# Mutations in a minibinder against NADH-quinone oxidoreductase subunit C

The target is NADH-quinone oxidoreductase subunit C from Chloroflexota.

Target sequence: MNVDTENSKSEQLAKSISSHLDQFTPTVSINKDEVEILSDLKSFLNICKYLKTNEEFLFDYLRCVSVVDYIDYLEVNYHIFSTKYRFKSVIKLQISATSPSAPSVTKIWPAANWHEREGYDLFGVLFINHPNLSTLLLPENFEGFPGRKNFPFNDYDEW

Starting binder sequence: MSLLEVAKMLIKNGEPEKALKLAYEVYRDYLEDAFESIKESQNPFGLVEAYVKEIKEITEEFNEILEEVEEFLKKKNN

Folding the sequences together gives this model.
């Protein structure tokens, strides 16, 4: 078995992504053998559409949308996978922590509907143009966003 | 953090009915969106393969919540 294939795949994928997305000027890097694509807000939807639909990528599987709280800003991470080519990558979008919003990708990946509702409930990220953005049933009158680092009950409930 | 971890917090805070409702709706909504993704895919068998694995995983997480609700209720009855 070729043990080096995954490292070579990640380097080849990163080069291919950089070449194809050059017009959008993302920052493409590799972290722990996974290709990361840092996008600005202006290019974000175009990058997502391109990676989903271009025949050399076909990133058809949105595995998760996660939010990292860096206090000064939030980072939304879109973990994508091509079921045809077995490629994996992460698109990263950095947004304001005080007025957090990002474009919805539900028109690109239907699975984003659930993921973005979770992100709203836990972190307060407003996903612009999401068709049914609502709280995923945190208790009525629940105050705050339990995914944020400044949420007071997270500190007391962690063991 | 996930919404299922929030459900566990709700159990610890004495709200098992809200925890059960949250866990059920997370499970249901996840499955509905997975199916919608498969319907729209150019490679639906590839997505089915991926989602079967994930559905097994979220089913186990859902079962964990059910067990924690049962344990909470047994303690309340004793």
């Amino acid at each position: 078995m070729n043990v080096d294939t995954e490292n070579s795949k990640s380097e080849q994928l990163a080069k291919s992504i950089s070449s194809h997305l050059d017009q959008f000027t993302p920052t493409v890097s590799i972290n722990k053998d996974e290709v990361e694509i840092l996008s600005d807000l202006k290019s974000f939807l175009n990058i997502c559409k391109y990676l989903k639909t271009n025949e050399e990528f076909l990133f058809d599987y949105l595995r998760c949308v996660s939010v990292v709280d860096y206090i000064d800003y939030l980072e939304v991470n879109y973990h994508i996978f091509s079921t045809k080519y077995r490629f994996k990558s992460v698109i990263k979008l950095q947004i304001s922590a005080t007025s957090p919003s990002a474009p919805s990708v539900t028109k690109i990946w239907p699975a984003a509907n659930w993921h973005e509702r979770e992100g709203y409930d836990l972190f307060g990220v407003l996903f612009i143009n999401h068709p049914n953005l609502s709280t995923l049933l945190l208790p009525e009158n629940f105050e705050g966003f339990p995914g944020r680092k400044n949420f007071p009950f997270n500190d007391y409930d962690e063991w | 953090m996930s919404l299922l971890e929030v459900a566990k917090m709700l159990i610890k805070n004495g709200e098992p009915e809200k925890a059960l409702k949250l866990a059920y709706e997370v499970y249901r909504d996840y499955l509905e969106d997975a199916f919608e993704s498969i319907k729209e895919s150019q490679n639906p068998f590839g997505l089915v393969e991926a989602y079967v694995k994930e559905i097994k995983e979220i089913t186990e997480e859902f079962n964990e919540i059910l067990e924690e609700v049962e344990e909470f209720l047994k303690k309340k009855n004793n």

All structures here are computed models, and every effect on binding is a prediction drawn from them rather than a measurement.

## Helices 2 and 3

The first candidate, carrying D33S and E54D, is modelled as a stronger binder than the starting design. In helix 2, Ser33 keeps the aspartate's hydrogen bond to the backbone of target Trp114, but rests against target Ala111 instead of Asn113 and Trp114. In helix 3, Asp54 still hydrogen-bonds to target Tyr61 while no longer lying against it. Shorter polar groups appear sufficient at both sites, although their contributions cannot be separated. This candidate becomes the baseline.

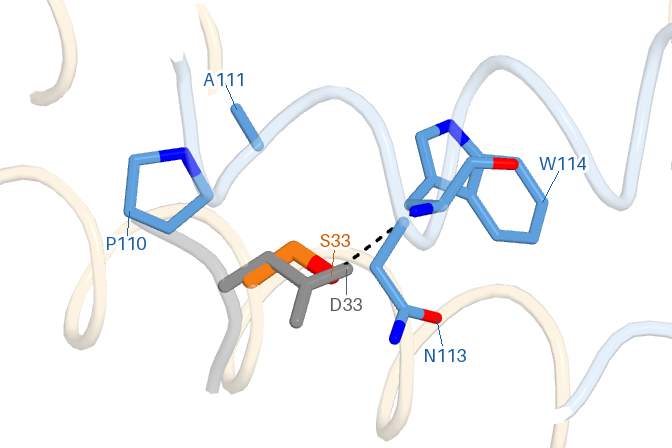
D33S beside target Ala111, Asn113 and Trp114, with the old side chain gray, the new one orange and target residues blue. These views use one predicted model apiece and draw its polar contacts as dashes; some don't hold up in repeat predictions, and the text doesn't count them.

As far as predicted binding goes, D29G is beneficial, and it joins the baseline. It removes a salt bridge from helix 2 to target Arg117, leaving a glycine that only grazes target Trp114. Binder Tyr30 now reaches target His115 and binder Asp54 forms a salt bridge with target Arg63, although the binder's Leu3 and Ser33 lose hydrogen bonds. Removing the side chain may let the helices settle more favorably.

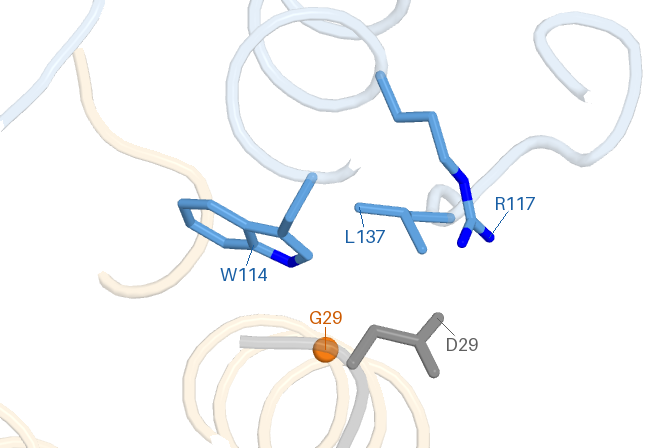
D29G near target Trp114, Arg117 and Leu137.

S37A with G46A produces looser predicted binding than the baseline. Ala37, in helix 2, lacks the hydroxyl that bonded to the backbone of target Ala111. Ala46, in helix 3, presses against target Thr83, which the glycine hardly reached, and binder Asn43 loses its hydrogen bond to that threonine. Either change could be responsible.

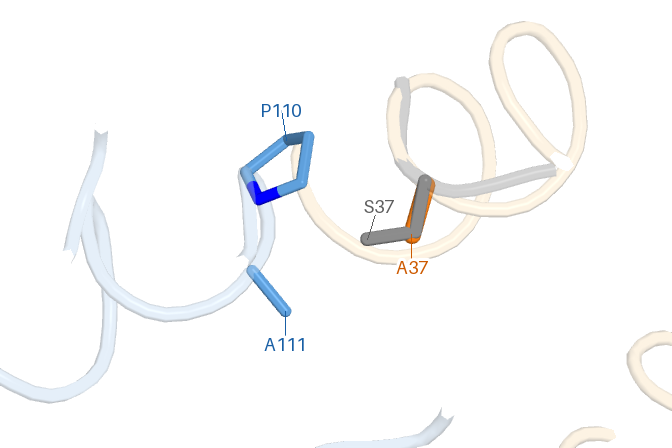
S37A beside target Pro110 and Ala111.

## The surface around target Leu138 and Pro139

When introduced into helix 1, L10F has essentially no effect on predicted binding. The phenylalanine keeps the leucine's contact with target Pro139 and adds target Phe142, but binder Lys18 parts from Pro139. The gains and losses may cancel, and the baseline keeps leucine.

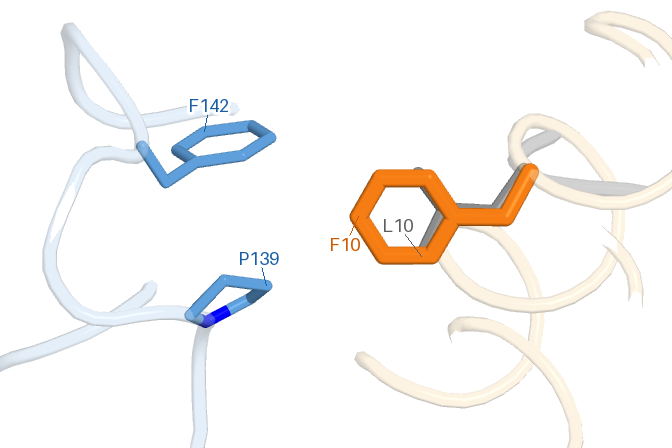
L10F beside target Pro139 and Phe142.

The candidate combining L22F, V26M and Y30W is modelled as a much weaker binder. All three enlarge side chains on helix 2. Phe22 still meets target Leu137 and Leu138, and Met26 adds a backbone hydrogen bond to target Trp114, but Trp30 loses the tyrosine's contact with target His115. Binder Leu3 also separates from both target leucines, suggesting that the combined bulk props helix 1 away from the surface.

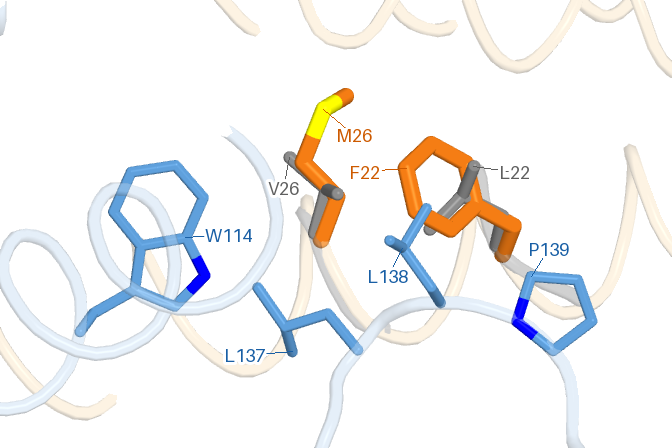
L22F and V26M near target Trp114, Leu137, Leu138 and Pro139.

## The flanks of the interface

Together, S37F, E40Q and A50G are predicted to be highly detrimental. Phe37 trades the serine's hydrogen bond for contacts with target Asp60, Pro110 and Ala111, while Gln40 stays as marginal as the glutamate. In helix 3, Gly50 replaces the alanine's contact against target Tyr61 with a backbone hydrogen bond. An intrusive ring or a more flexible helix could each explain the result.

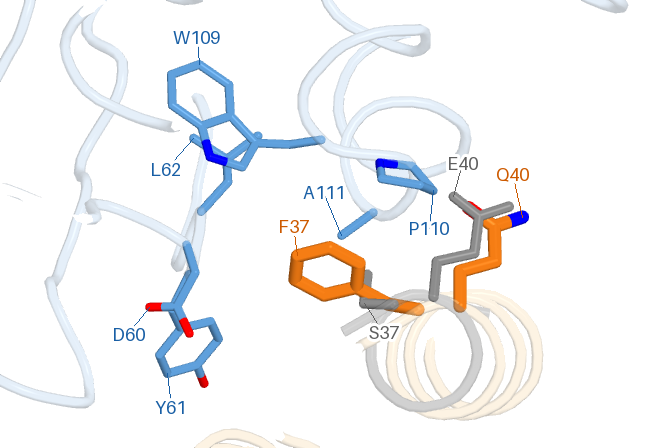
S37F and E40Q near target Asp60, Tyr61, Pro110 and Ala111.

Compared with the baseline, L10M, L22N and D54E produce far looser predicted binding, and the binder shifts on the target. Met10 adds a contact with target Leu138. Asn22 loses that leucine and bonds to the backbone of target Leu136, placing a polar group on a hydrophobic patch. Glu54 keeps the hydrogen bond to target Tyr61 but loses the salt bridge to target Arg63. Binder Leu3 also lets go of target Glu118, Leu122 and Leu138, so the disturbance is widespread.

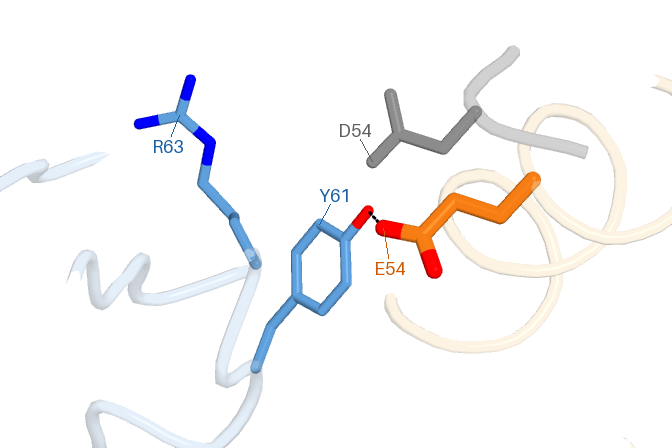
D54E beside target Tyr61 and Arg63.

Introducing M1F, E5G and S41R greatly impairs predicted binding. At the N-terminus, Phe1 keeps target Pro146 and gains target Leu122 and Gly147, but loses the methionine's contact with target Phe153. Gly5 and Arg41 abandon faint contacts with target Trp159 and Asp60, respectively. These changes seem modest for such an outcome; glycine may also destabilize helix 1.

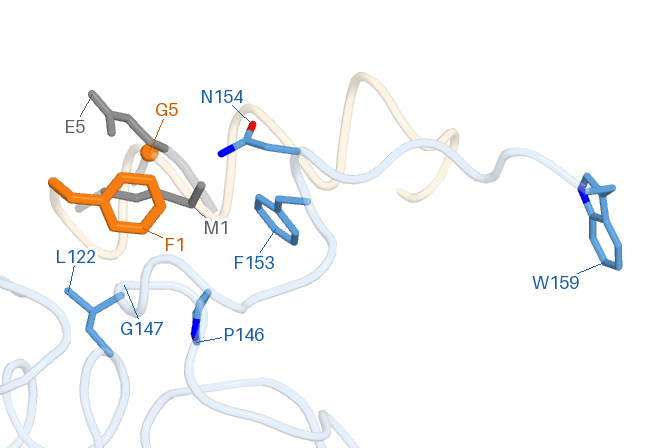
M1F and E5G near target Leu122, Pro146, Phe153 and Trp159.

The L22V and Y51S candidate is seemingly no different as a binder in the model, and the baseline stands. Val22 moves from target Leu137 and Leu138 to the adjacent Pro139, while Ser51 retains little of the tyrosine's contact with target Tyr61. New contacts may compensate: binder Ala50 reaches target Phe81, and binder Glu40 pairs with target Lys52.

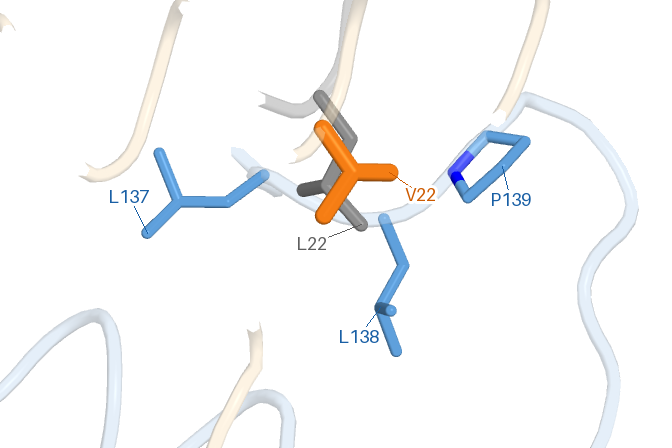
L22V beside target Leu137, Leu138 and Pro139.

For predicted binding, M1Y with E25S is detrimental. Tyr1 finds no stable partner, whereas the methionine lay against target Pro146 and Phe153. Position 25, in helix 2, touches the target only faintly before and after, so the lost N-terminal contacts are the more plausible cause.

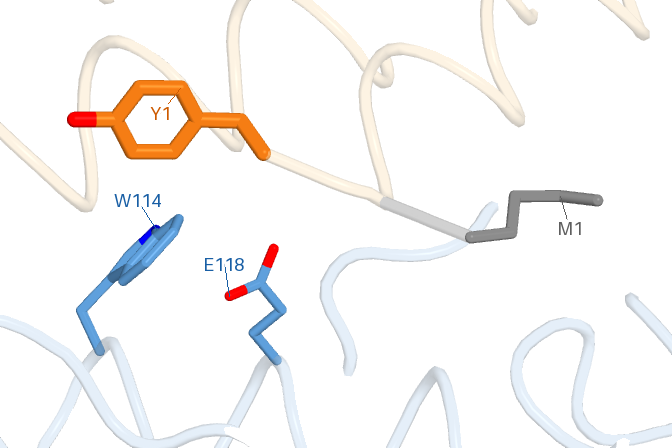
M1Y with target Trp114 and Glu118, the old binder laid onto the new pose.

## Helix 2 along target Pro110 to Trp114

V26A with E61T produces tighter predicted binding and becomes the baseline. Ala26 stays against target Trp114, as the valine did, and binder position 61, in helix 3, is away from the interface in both forms. Binder Met1 gains target Leu122 and Gly147, and binder Leu3 recovers its backbone hydrogen bond to target Glu118. A smaller residue facing the tryptophan may permit a closer fit, though V26A is not tested alone.

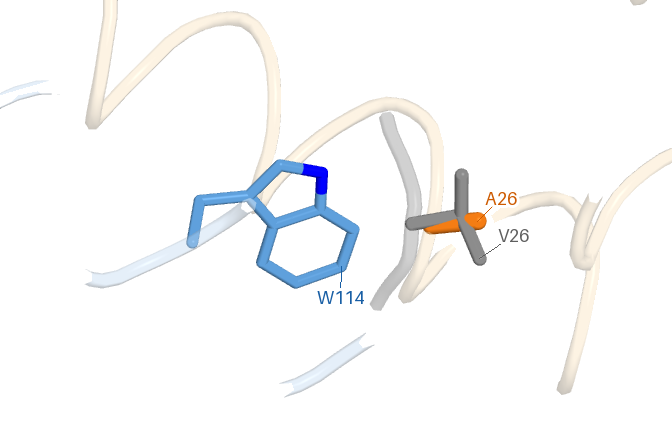
V26A beside target Trp114.

When introduced together, E36A, S37A and N63L improve predicted binding, giving a new baseline. Ala36 gives up a faint contact with target Pro110, Ala37 forfeits the hydrogen bond to target Ala111, and binder position 63 remains off the interface. Elsewhere, binder Ala26 gains a backbone hydrogen bond to target Trp114 and binder Ala50 meets target Phe81. All three new residues favor helices, which may help. The serine's hydrogen bond is evidently dispensable here.

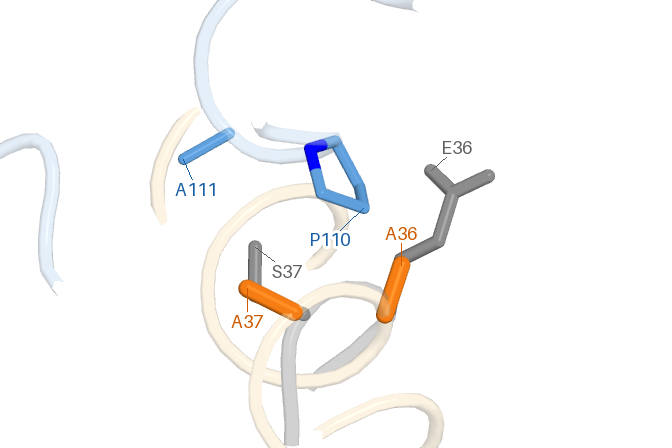
S37A and E36A beside target Pro110 and Ala111.

## The approach to target Thr83

The candidate with G46A and K76E is modelled as a much weaker binder. Ala46 again comes against target Thr83, and binder Asn43 again loses its hydrogen bond there. Binder Ala50 also leaves target Phe81. Position 76, near the C-terminus, contacts the target with neither charge.

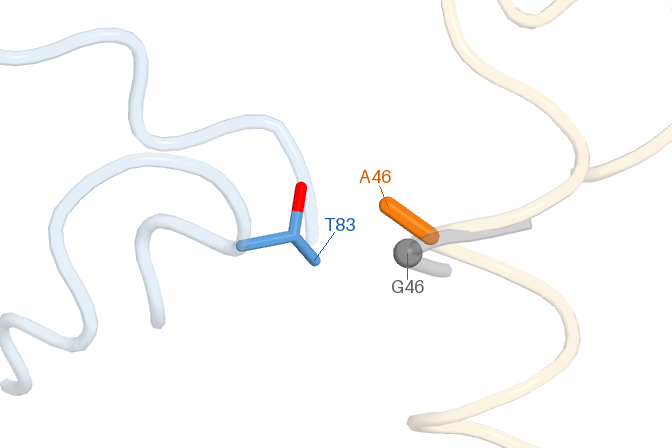
G46A beside target Thr83.

On its own, G46A is detrimental to predicted binding. The alanine makes the same contact with target Thr83, and the same interactions of binder Asn43 and Ala50 disappear. Even one methyl group seems to hold the start of helix 3 off the target. The larger penalty in the preceding candidate may reflect K76E, for reasons the contacts do not reveal.

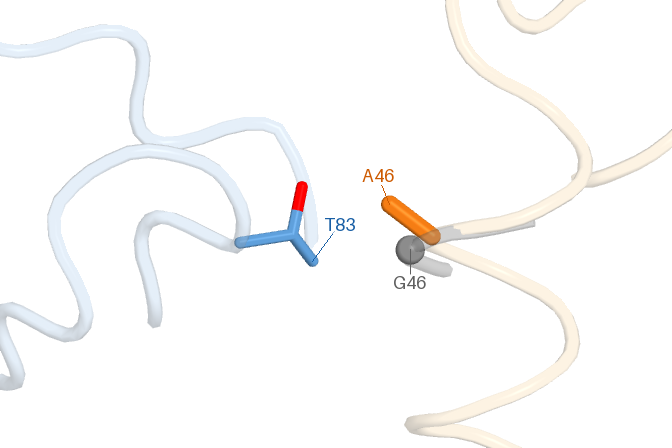
G46A, as a single mutation, beside target Thr83.

## Helix 1 and the outer positions

Relative to the baseline, N13Q, S41G and L73I produce looser predicted binding. Gln13, in helix 1, keeps the asparagine's contact with target Trp159. Gly41, in the loop after helix 2, loses a faint contact with target Asp60, and position 73 stays clear of the target. The salt bridge from binder Asp54 to target Arg63 and the hydrogen bond from binder Ala26 to target Trp114 both vanish, with no single mutation clearly responsible.

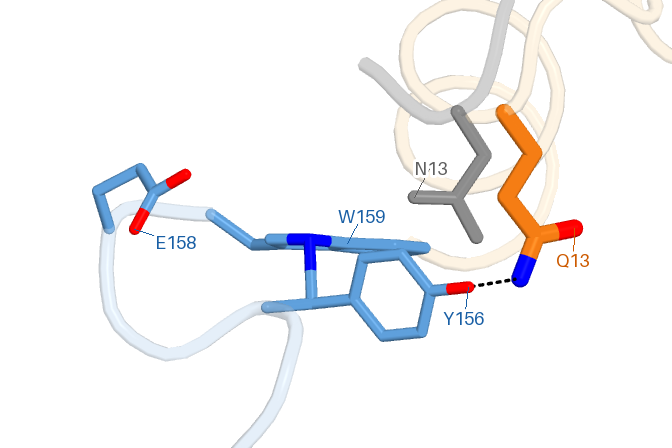
N13Q near target Tyr156, Glu158 and Trp159.

Introducing N13Q with G46A impairs predicted binding. Gln13 now leaves target Trp159 to hydrogen-bond with target Tyr156. Ala46 meets target Thr83 with the same accompanying losses as before, and the new bond does not appear to offset them.

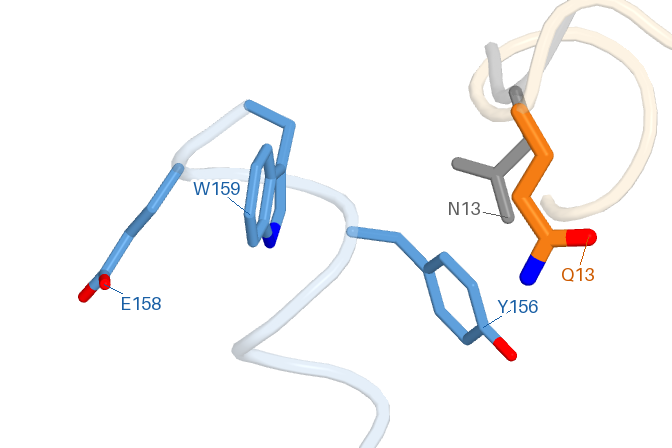
N13Q, in the candidate with G46A, near target Tyr156, Glu158 and Trp159.

The L66I and V69A candidate is seemingly a weaker binder in the model. Neither helix 3 position contacts the target, yet binder Val6 loses target Phe142 and binder Ala26 loses its hydrogen bond to target Trp114. Altered packing within the binder is a possible explanation.

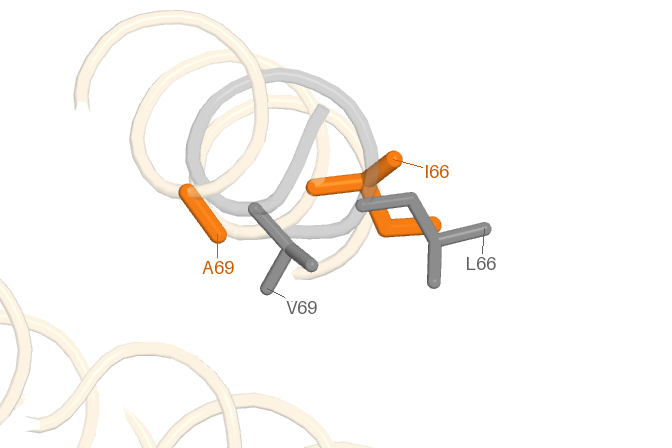
L66I and V69A, with no target residue close enough to draw.

In terms of predicted binding, V6I, A36F and L47Y together are highly detrimental. Ile6 keeps target Leu138 and Pro146 but loses target Phe142. Phe36 reaches target Pro110, which the alanine did not, and Tyr47 adds target Thr83 to its contact with target Tyr61. Binder Ala26 again loses its hydrogen bond, suggesting that larger side chains gain local contacts at the expense of overall fit.

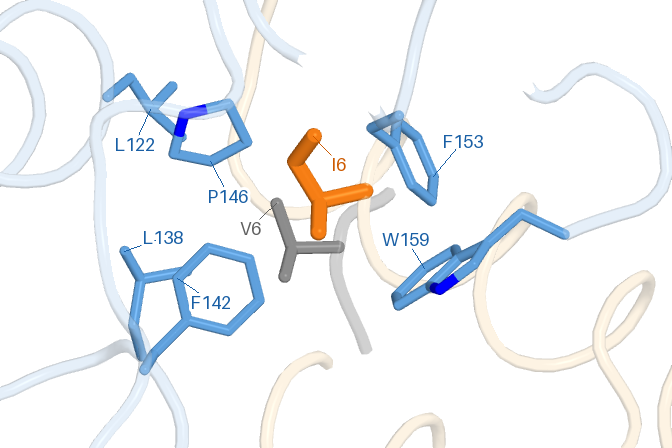
V6I among target Leu138, Phe142 and Pro146.

E49K with L66I produces looser predicted binding than the baseline. In helix 3, Glu49 lay just within reach of target Arg86, whereas Lys49 has no stable contact, perhaps because like charges repel. Ile66 remains off the interface, but it also appeared in an earlier candidate with weaker predicted binding, so the charge reversal cannot be singled out.

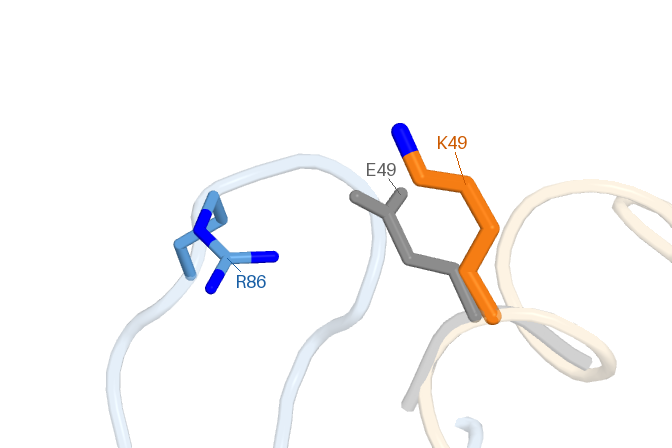
E49K near target Arg86.

## The interface as a whole

The best design carries V26A, D29G, D33S, E36A, S37A, E54D, E61T and N63L. It is predicted to bind far better than the starting design, with a confidently modelled interface.

Final sequence: MSLLEVAKMLIKNGEPEKALKLAYEAYRGYLESAFAAIKESQNPFGLVEAYVKDIKEITETFLEILEEVEEFLKKKNN

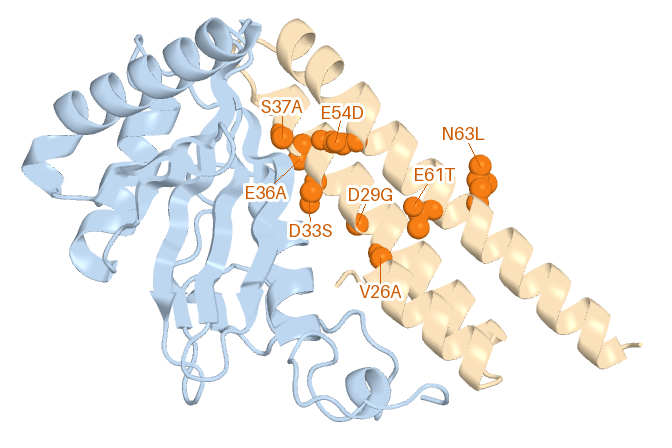
The final complex, with the target pale blue, the binder pale orange and side chains that differ from the start as orange spheres.

The predictions favor moderately sized hydrophobic residues at binder positions 1, 3, 6 and 22, covering target Leu122, Leu137, Leu138, Phe142 and Phe153. Methionine appears preferable to an aromatic at position 1, and position 22 accepts leucine or, in one combination, valine. Around target Trp114, the favored arrangement is small residues (binder Ala26, Gly29 and Ser33) with binder Tyr30 reaching target His115. Alanines suffice at binder positions 36 and 37.

Along helix 3, the models favor glycine at position 46, which appears to let binder Asn43 bond to target Thr83. Binder Leu47 and Ala50 lie against target Tyr61, while binder Asp54 engages both that tyrosine and target Arg63. The predictions argue against even an alanine at position 46 and, less firmly because the mutations came in groups, against added bulk on helix 2, a polar residue at position 22, lysine at position 49 and changes at positions 66 and 69. Overall they favor a close fit over additional contacts from larger side chains.